Target, NADH dehydrogenase [ubiquinone] 1 alpha subcomplex subunit 2: MAAAVRFGQHLKELRIHLCQKSSASKGVRDFIEKYYVDIKKSNQQLPILIRECSGVKPKVYARFEMGKESSVPLSDMNSERVLESINNLAK

Starting minibinder: EEEYEVYSVRARRNGQEVRIFVYEEDGKIIIEVIAPDGEYHFTFPSDAVDLSEINELIKVESRRNALRIYIGPFVPIEVDFDPEEEEEEQ

In silico complex, binder last:
Amino acid sequence: MAAAVRFGQHLKELRIHLCQKSSASKGVRDFIEKYYVDIKKSNQQLPILIRECSGVKPKVYARFEMGKESSVPLSDMNSERVLESINNLAK
Amino acid sequence: EEEYEVYSVRARRNGQEVRIFVYEEDGKIIIEVIAPDGEYHFTFPSDAVDLSEINELIKVESRRNALRIYIGPFVPIEVDFDPEEEEEEQ
């Protein structure tokens, strides 16, 4: 499975923001349907929070050790690019 | 079969009732949150939740502006009840 990615131990949390209706978040919704379970199975200890906000521009945040955070926007990406962006962010 | 059709939980935030429904439809797990300000829908693949254990695995935590809902070890979601839909750039 191409989606079975194990993230490093320094990653403490992923937070994914999306809108349930907007076209900008469609790729994030598709990502959740296609890839989320495999990622979660490969990273059972990692909290992956799915946060829905009306009108929000989709974004993923990664929290690392010592409270360090990084984020990347996900607007208008398809699900494969969303996956790639999350993998790159979580390195 | 009837044990896995629909699960519902009631929660309160700021004195207002929120209802959470978890069920399977068309091979997908649907999570609906019905709050005074609207309905929220999350769709996950069918293997995201073991519905045979869902009655014991739903937890709801109140946050400042949100409810965080846990459904087993795999489905932490957060519904934000007070997001601005945009940055006004004040």
């Amino acid at each position: 499975m191409a989606a079975a990615v194990r993230f490093g131990q320094h990653l403490k949390e992923l937070r994914i923001h999306l809108c349930q209706k907007s076209s900008a978040s469609k790729g994030v919704r598709d990502f959740i349907e296609k890839y989320y379970v495999d990622i979660k199975k490969s990273n059972q200890q990692l909290p992956i929070l799915i946060r829905e906000c009306s009108g929000v521009k989709p974004k993923v945040y990664a929290r690392f050790e010592m409270g360090k955070e990084s984020s990347v926007p996900l607007s208008d990406m398809n699900s494969e690019r969303v996956l790639e962006s999350i993998n790159n962010l979580a390195k | 079969e009837e044990e896995y059709e629909v699960y519902s939980v009631r929660a309160r935030r700021n004195g207002q009732e929120v209802r959470i429904f978890v069920y399977e439809e068309d091979g997908k797990i649907i999570i609906e949150v019905i709050a005074p300000d609207g309905e929220y829908h999350f769709t996950f693949p069918s293997d995201a939740v073991d519905l045979s254990e869902i009655n014991e695995l739903i937890k709801v935590e109140s946050r400042r502006n949100a409810l965080r809902i846990y459904i087993g070890p795999f489905v932490p979601i957060e519904v934000d009840f007070d997001p601005e839909e945009e940055e006004e750039e004040q």

All structures and binding effects described here come from computation rather than measurement.

## Mutant 1: strands 6 and 7

R68A, E78R, V79I and D80E together lower predicted affinity. Neither this mutant nor the starting binder settles into a reliable position on the target, so contacts cannot explain the drop. The starting sequence remains the working design.

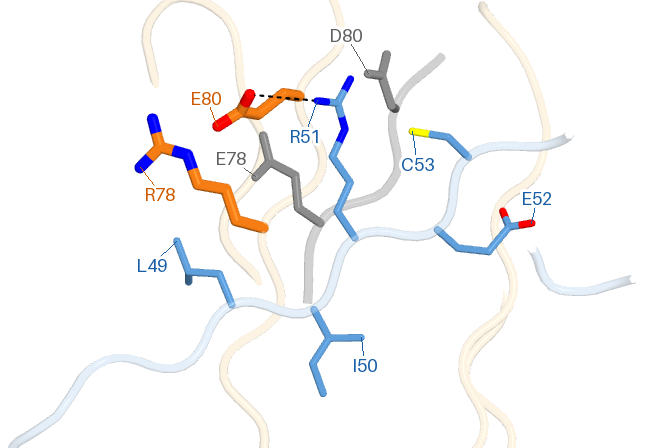
E78R and D80E near target residues Leu49 to Cys53, with old side chains gray, new ones orange and the target's residues blue. In every panel, a dashed line is a polar contact in that particular model; the description keeps to bonds found in a majority of the models.

## Mutant 2: neighbours in strand 7

With V75K and P76L, the modelled interaction gets weaker. The binder still has no dependable placement from which to read a cause, and both swaps are dropped.

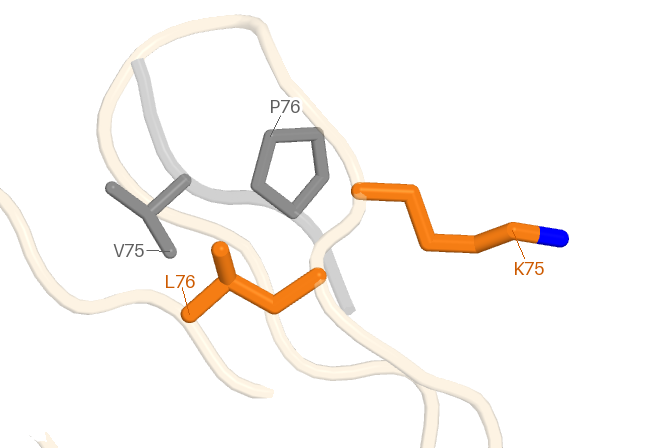
P76L and V75K, with the old binder overlaid on the new pose and no target residue near enough to draw.

## Mutant 3: position 76

P76H alone raises predicted affinity and enters the working design. The binder now docks in a defined way: the backbone of its His76 hydrogen-bonds to the target's Tyr36 and pairs with the backbone of target Ile50. Proline lacks an amide hydrogen, so removing it plausibly frees strand 7 to pair with the target's strand. Mutant 2 also removed it, however, so the replacement or its neighbour must matter too.

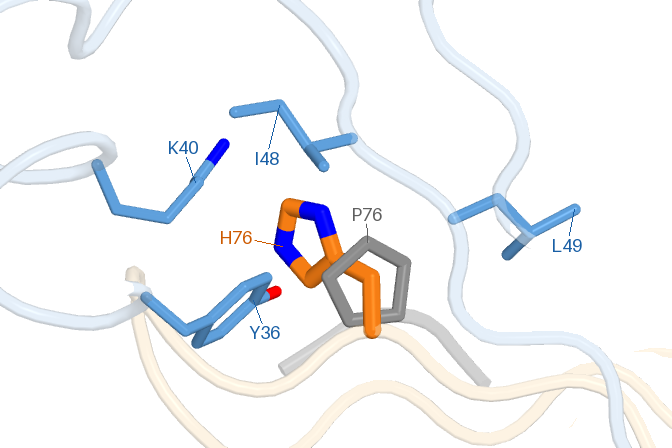
P76H beside target Tyr36, Lys40, Ile48 and Leu49.

## Mutant 4: loops and strand 7

Predicted affinity is far lower with A48E, I54R, F74Y and H76P, and the mutant is discarded. The defined docking disappears, including the backbone bonds of binder Phe74 and His76. The returning proline is the likeliest cause, since its removal alone created that arrangement.

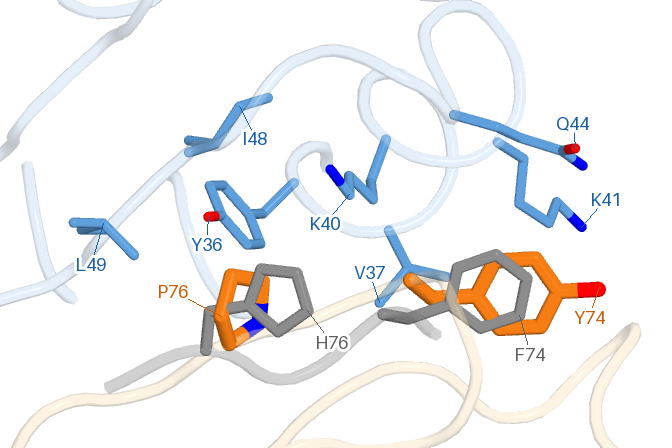
F74Y and H76P near target Tyr36, Val37, Lys40, Lys41 and Leu49.

## Mutant 5: strands 4, 5 and 7 and a loop

P45K, D47M, R63L and I77L make the modelled interaction much weaker, and none is kept. Binder Pro45 had rested against the target's Glu33 and Val37, while binder Asp47 formed a salt bridge with target Lys41. The mutant has no reliable placement, and blame cannot be assigned among the swaps.

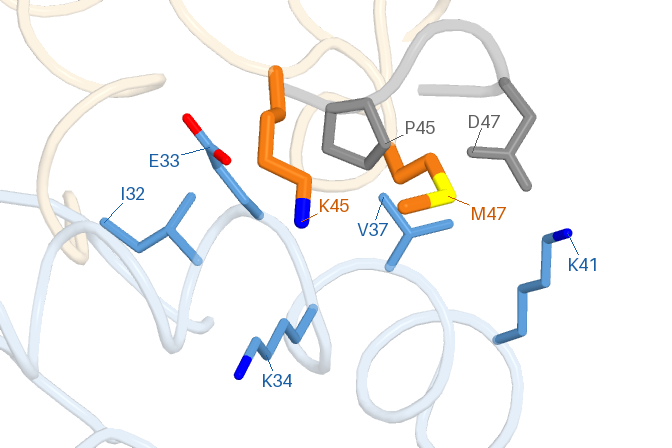
P45K and D47M overlaid on the earlier design's pose, near target Glu33, Val37 and Lys41.

## Mutant 6: position 74

F74Y leaves predicted affinity essentially unchanged. Like phenylalanine, the binder's tyrosine lies against target Lys40 and Lys41 and bonds to target Tyr36 through its backbone. An added contact with target Val37 brings no clear benefit, so the working design keeps Phe74.

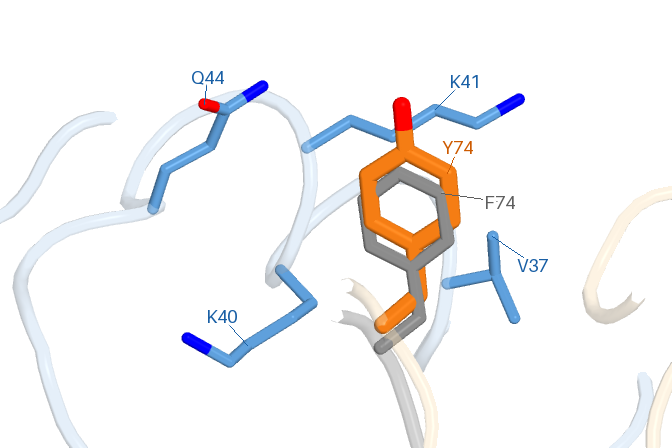
F74Y among target Val37, Lys40, Lys41 and Gln44.

## Mutant 7: strand 4 and the helix

The modelled interaction gets stronger with P45N and E86F, and both are adopted. Where proline only packed, binder Asn45 hydrogen-bonds to the backbone of target Glu33 and Lys34. Binder Glu86 had no lasting partner, but Phe86 nestles among the target's His17, Arg51, Cys53 and Val56, a patch that seems suited to a broad nonpolar ring.

Either swap could drive the gain. The interface also shifts: binder Phe44 and Val75 reach target Val37 and Tyr36 respectively, while binder Asp47 loses its salt bridge.

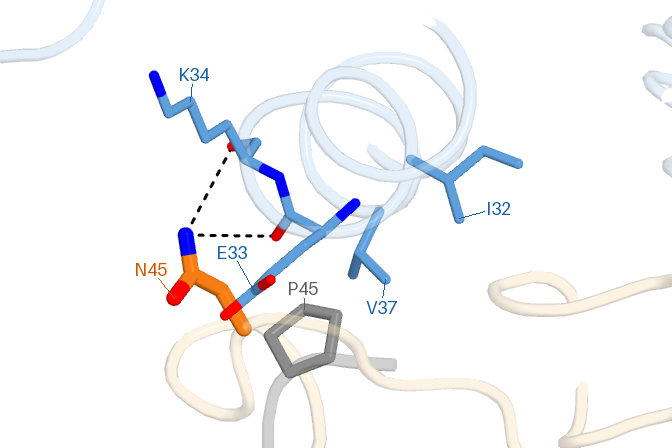
P45N beside target Ile32, Glu33, Lys34 and Val37.

## Mutant 8: strands 3 and 7 and a loop

K28Y, P73A, E78D and D80P send predicted affinity sharply lower, so the working design stands. Binder Lys28 had formed a salt bridge with target Glu33. Binder Glu78 and Asp80 had both done so with target Arg51 while pairing with the target's backbone. No stable docking survives. Proline at 80 probably disrupts the strand pairing, although the other swaps may contribute.

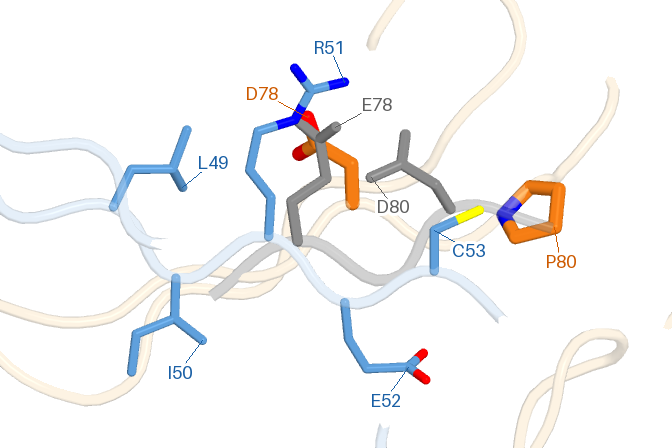
E78D and D80P overlaid on the earlier design's pose, along target Leu49 to Cys53.

## Mutant 9: strands 4 and 7

G38D, Y40R and H76L give higher predicted affinity and are carried forward. Binder Asp38 forms a salt bridge with target Lys21, where glycine made no contact. Binder Arg40 gives up tyrosine's contact with target Gln20 but adds a salt bridge to target Glu52. Binder Leu76 keeps histidine's backbone bonds and adds hydrophobic packing against target Leu49. Each new pairing is chemically complementary, but their shares of the gain are unknown.

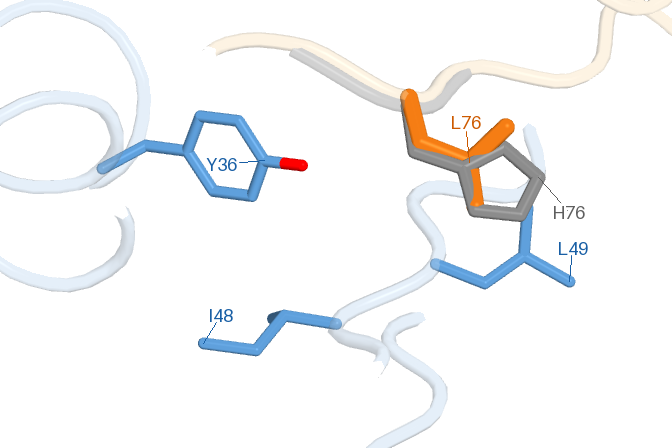
H76L beside target Tyr36, Ile48 and Leu49.

## Mutant 10: position 43

After T43V, the modelled interaction is about as strong as before. Threonine and valine have similar branched shapes and both lean on target Glu33, so the hydroxyl appears dispensable. The working design retains Thr43.

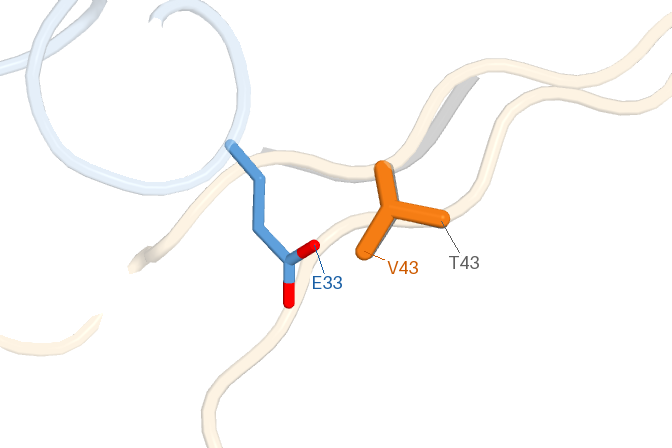
T43V next to target Glu33.

## Mutant 11: positions 74 and 78

F74E with E78G lowers predicted affinity and is set aside. Binder Glu74 packs against target Val37 and Lys41, where phenylalanine had only grazed the helix. Binder Gly78 preserves the backbone pairing but loses glutamate's packing and salt bridge with target Arg51, which now has binder Arg68 close by. Leaving that positive charge less compensated is a plausible cost.

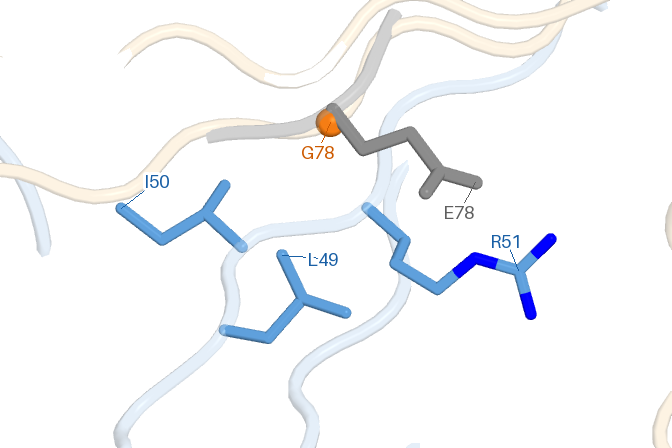
E78G near target Leu49, Ile50 and Arg51.

## Mutant 12: three charged positions

The modelled interaction becomes far weaker with R40Q, R68I and D80M, which are rejected. Binder Gln40 offers target Glu52 a hydrogen bond in place of a salt bridge. Binder Ile68 loses arginine's contact with target Leu49, and binder Met80 gives up the salt bridge to target Arg51 while still touching target Cys53. Losing both ion pairs together may account for the fall.

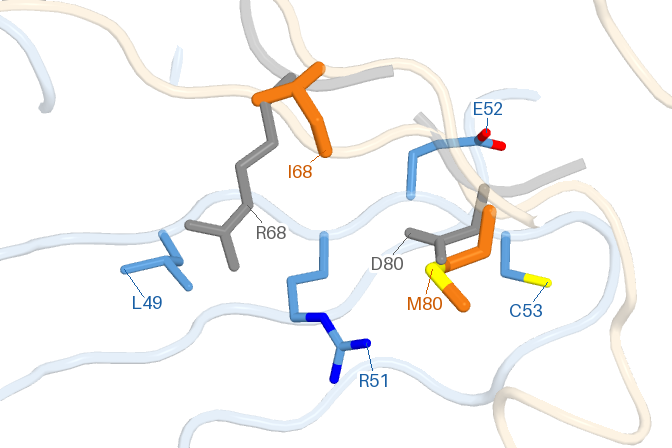
D80M and R68I near target Leu49, Arg51, Glu52 and Cys53.

## Mutant 13: four scattered sites

Predicted affinity is higher with T43V, A48E, D80F and E89A, and all four join the working design. Binder Glu48 forms a salt bridge with target Lys41, which alanine hardly reached, though it also nears the like-charged target Asp38. Binder Phe80 and Ala89 surrender salt bridges to target Arg51, but the ring packs against that arginine and the alanine's backbone hydrogen-bonds to it, as does binder Gln90.

Position 80 therefore need not be acidic, perhaps because an aromatic face can cover arginine well. Binder Val43, neutral on its own earlier, probably contributes little.

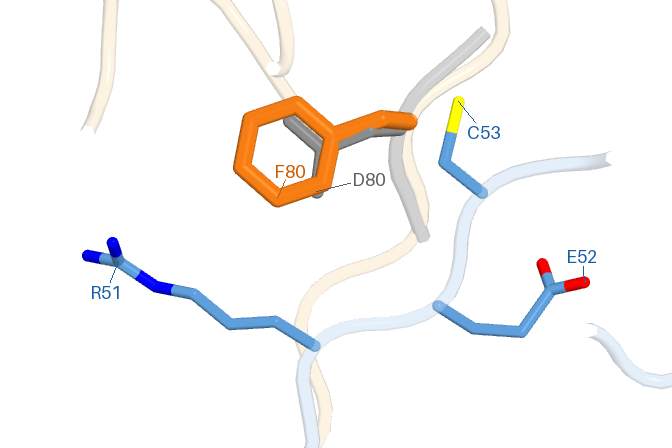
D80F beside target Arg51, Glu52 and Cys53.

## Mutant 14: strands 2 and 7 and the helix

Q16E, L76V and F86L weaken the modelled interaction and are not retained. Binder position 16 stays away from the target. Binder Val76 keeps the strand pairing and the contact with target Leu49 but loses the bond to target Tyr36. Binder Leu86 no longer reaches target Cys53, suggesting that it fills the patch less fully than phenylalanine.

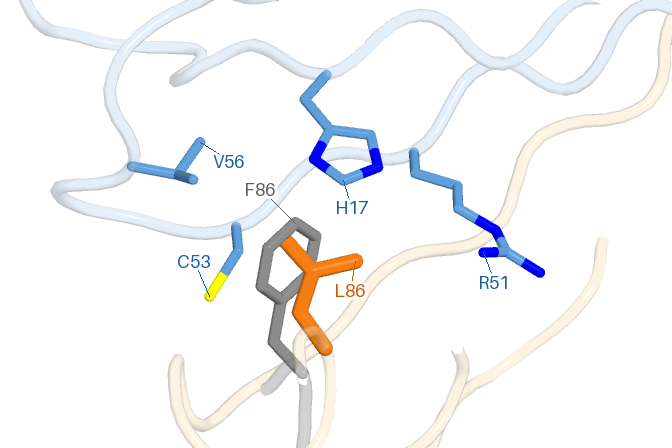
F86L among target His17, Arg51, Cys53 and Val56.

## Mutant 15: positions 40, 68, 74 and 86

R40N, R68W, F74L and F86I yield lower predicted affinity, leaving the working design unchanged. Binder Asn40 loses the salt bridge to target Glu52, and binder Ile86, like leucine, misses target Cys53. Binder Leu74 gains a backbone bond to target Tyr36, but binder Val75 and Leu76 lose hold of that tyrosine. Binder Trp68 makes no lasting contact. Several losses could add up here.

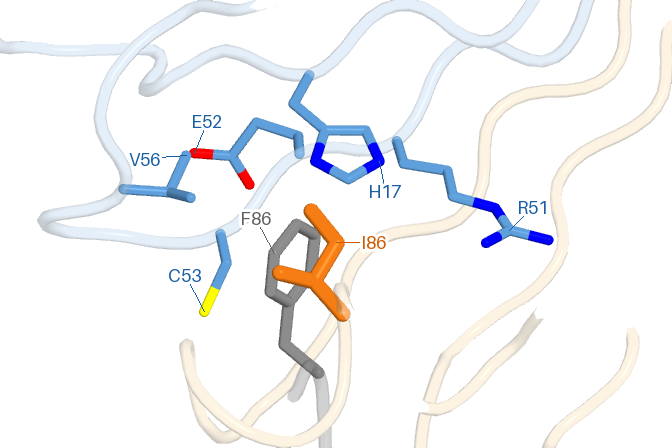
F86I near target His17, Arg51, Cys53 and Val56.

## Mutant 16: positions 47 and 68

D47A and R68V make no appreciable difference to predicted affinity and are not adopted. Binder position 47 is out of contact before and after. Valine removes binder Arg68's positive charge from the vicinity of target Arg51, so that repulsion seems to cost little.

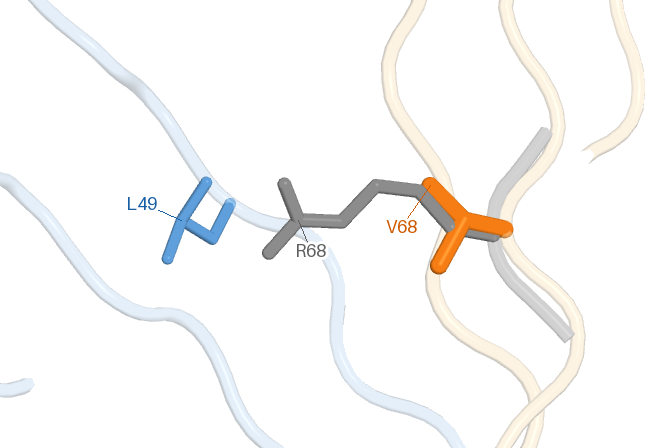
R68V near target Leu49.

## Mutant 17: strands 4 and 7 and a loop

With R40K, F44Q, E48V and I77A, the modelled interaction weakens greatly, and the mutant is dropped. Binder Phe44 had filled a hydrophobic site formed by target Ile32, Tyr36, Val37 and Ile50, whereas the polar Gln44 touches only target Glu33. Binder Lys40, despite its charge, fails to keep the salt bridge to target Glu52, and binder Val48 loses the one to target Lys41. Binder Ala77 still meets target Ile50. The vacated hydrophobic site is a likely contributor, though it is not tested alone.

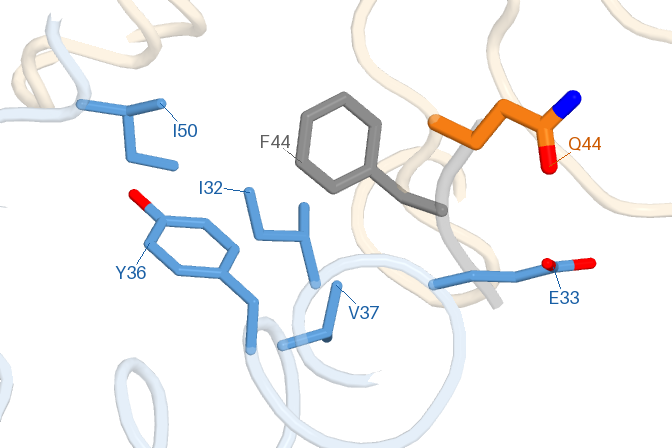
F44Q near target Ile32, Glu33, Tyr36, Val37 and Ile50.

## Mutant 18: positions 42 and 79

F42N and V79R leave predicted affinity much lower, and neither is kept. Binder Phe42 had packed against target Gln20 and Glu52, and asparagine touches neither. Binder Arg79 forms a new salt bridge with target Glu52, but binder Arg40 loses its own, and binder His41 loses its backbone bond to target Gln20. The new arginine seems merely to replace an existing partner while strand 4 loosens.

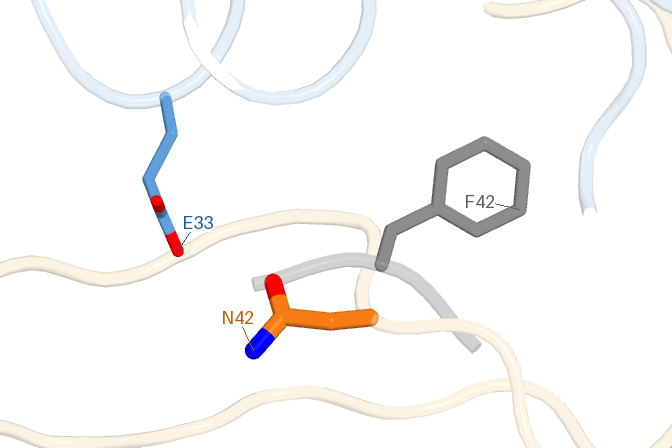
F42N with the old binder overlaid on the new pose, and target Glu33 drawn.

## Mutant 19: strands 1 and 7

V6L with F74Y strengthens the modelled interaction, and both swaps enter the working design. Binder Tyr74 keeps phenylalanine's contact with target Lys41 and adds target Val37. Binder position 6 makes no steady target contact with either side chain. Because F74Y alone was neutral in an earlier background, the contacts do not settle which swap helps.

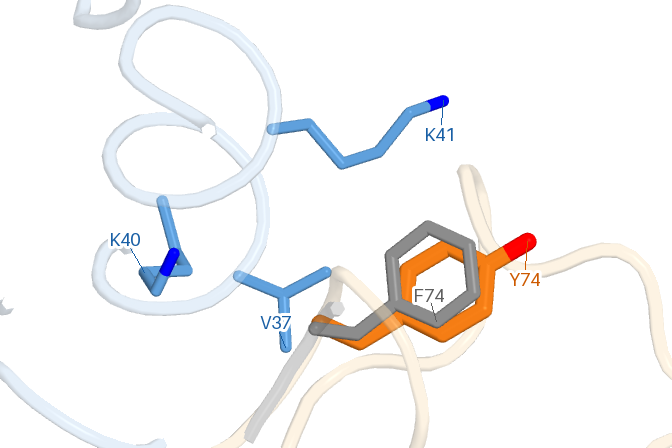
F74Y beside target Val37, Lys40 and Lys41.

## What the predictions favor

Mutant 19 is the best design overall, with a confidently modelled interface and far higher predicted affinity than the start.

Its sequence: EEEYELYSVRARRNGQEVRIFVYEEDGKIIIEVIAPDDERHFVFNSDEVDLSEINELIKVESRRNALRIYIGPYVLIEVFFDPEEFEEAQ

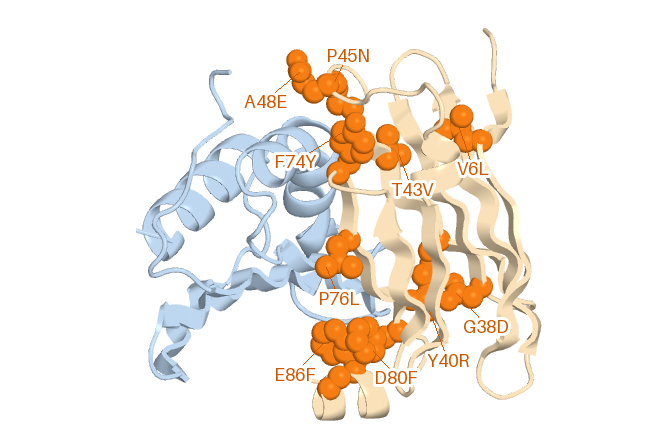
The whole final complex, with the target pale blue, the binder pale orange and side chains that differ from the start as orange spheres.

The predictions favor a binder whose strand 7 pairs with the backbone of target Ile50 and Glu52 through positions 76, 78 and 80. Leucine suits position 76, where it also covers target Leu49. Aromatic side chains are favored around this pairing: binder Phe44 in the hydrophobic site by target Tyr36 and Val37, Phe42 against target Glu52, Phe80 against target Arg51 and Cys53, and Phe86 between target His17 and Val56.

The favored charges complement the target's: binder Lys28 with target Glu33, Arg40 with target Glu52, Glu48 with target Lys41, and Glu78 with target Arg51. Most of these preferences are inferred from combined swaps. Binder positions 43, 47 and 68 appear more tolerant.

The models argue against proline at binder positions 76 and 80, polar replacements at 42 and 44, smaller aliphatic side chains at 86, and giving up the salt bridges at 40 and 78.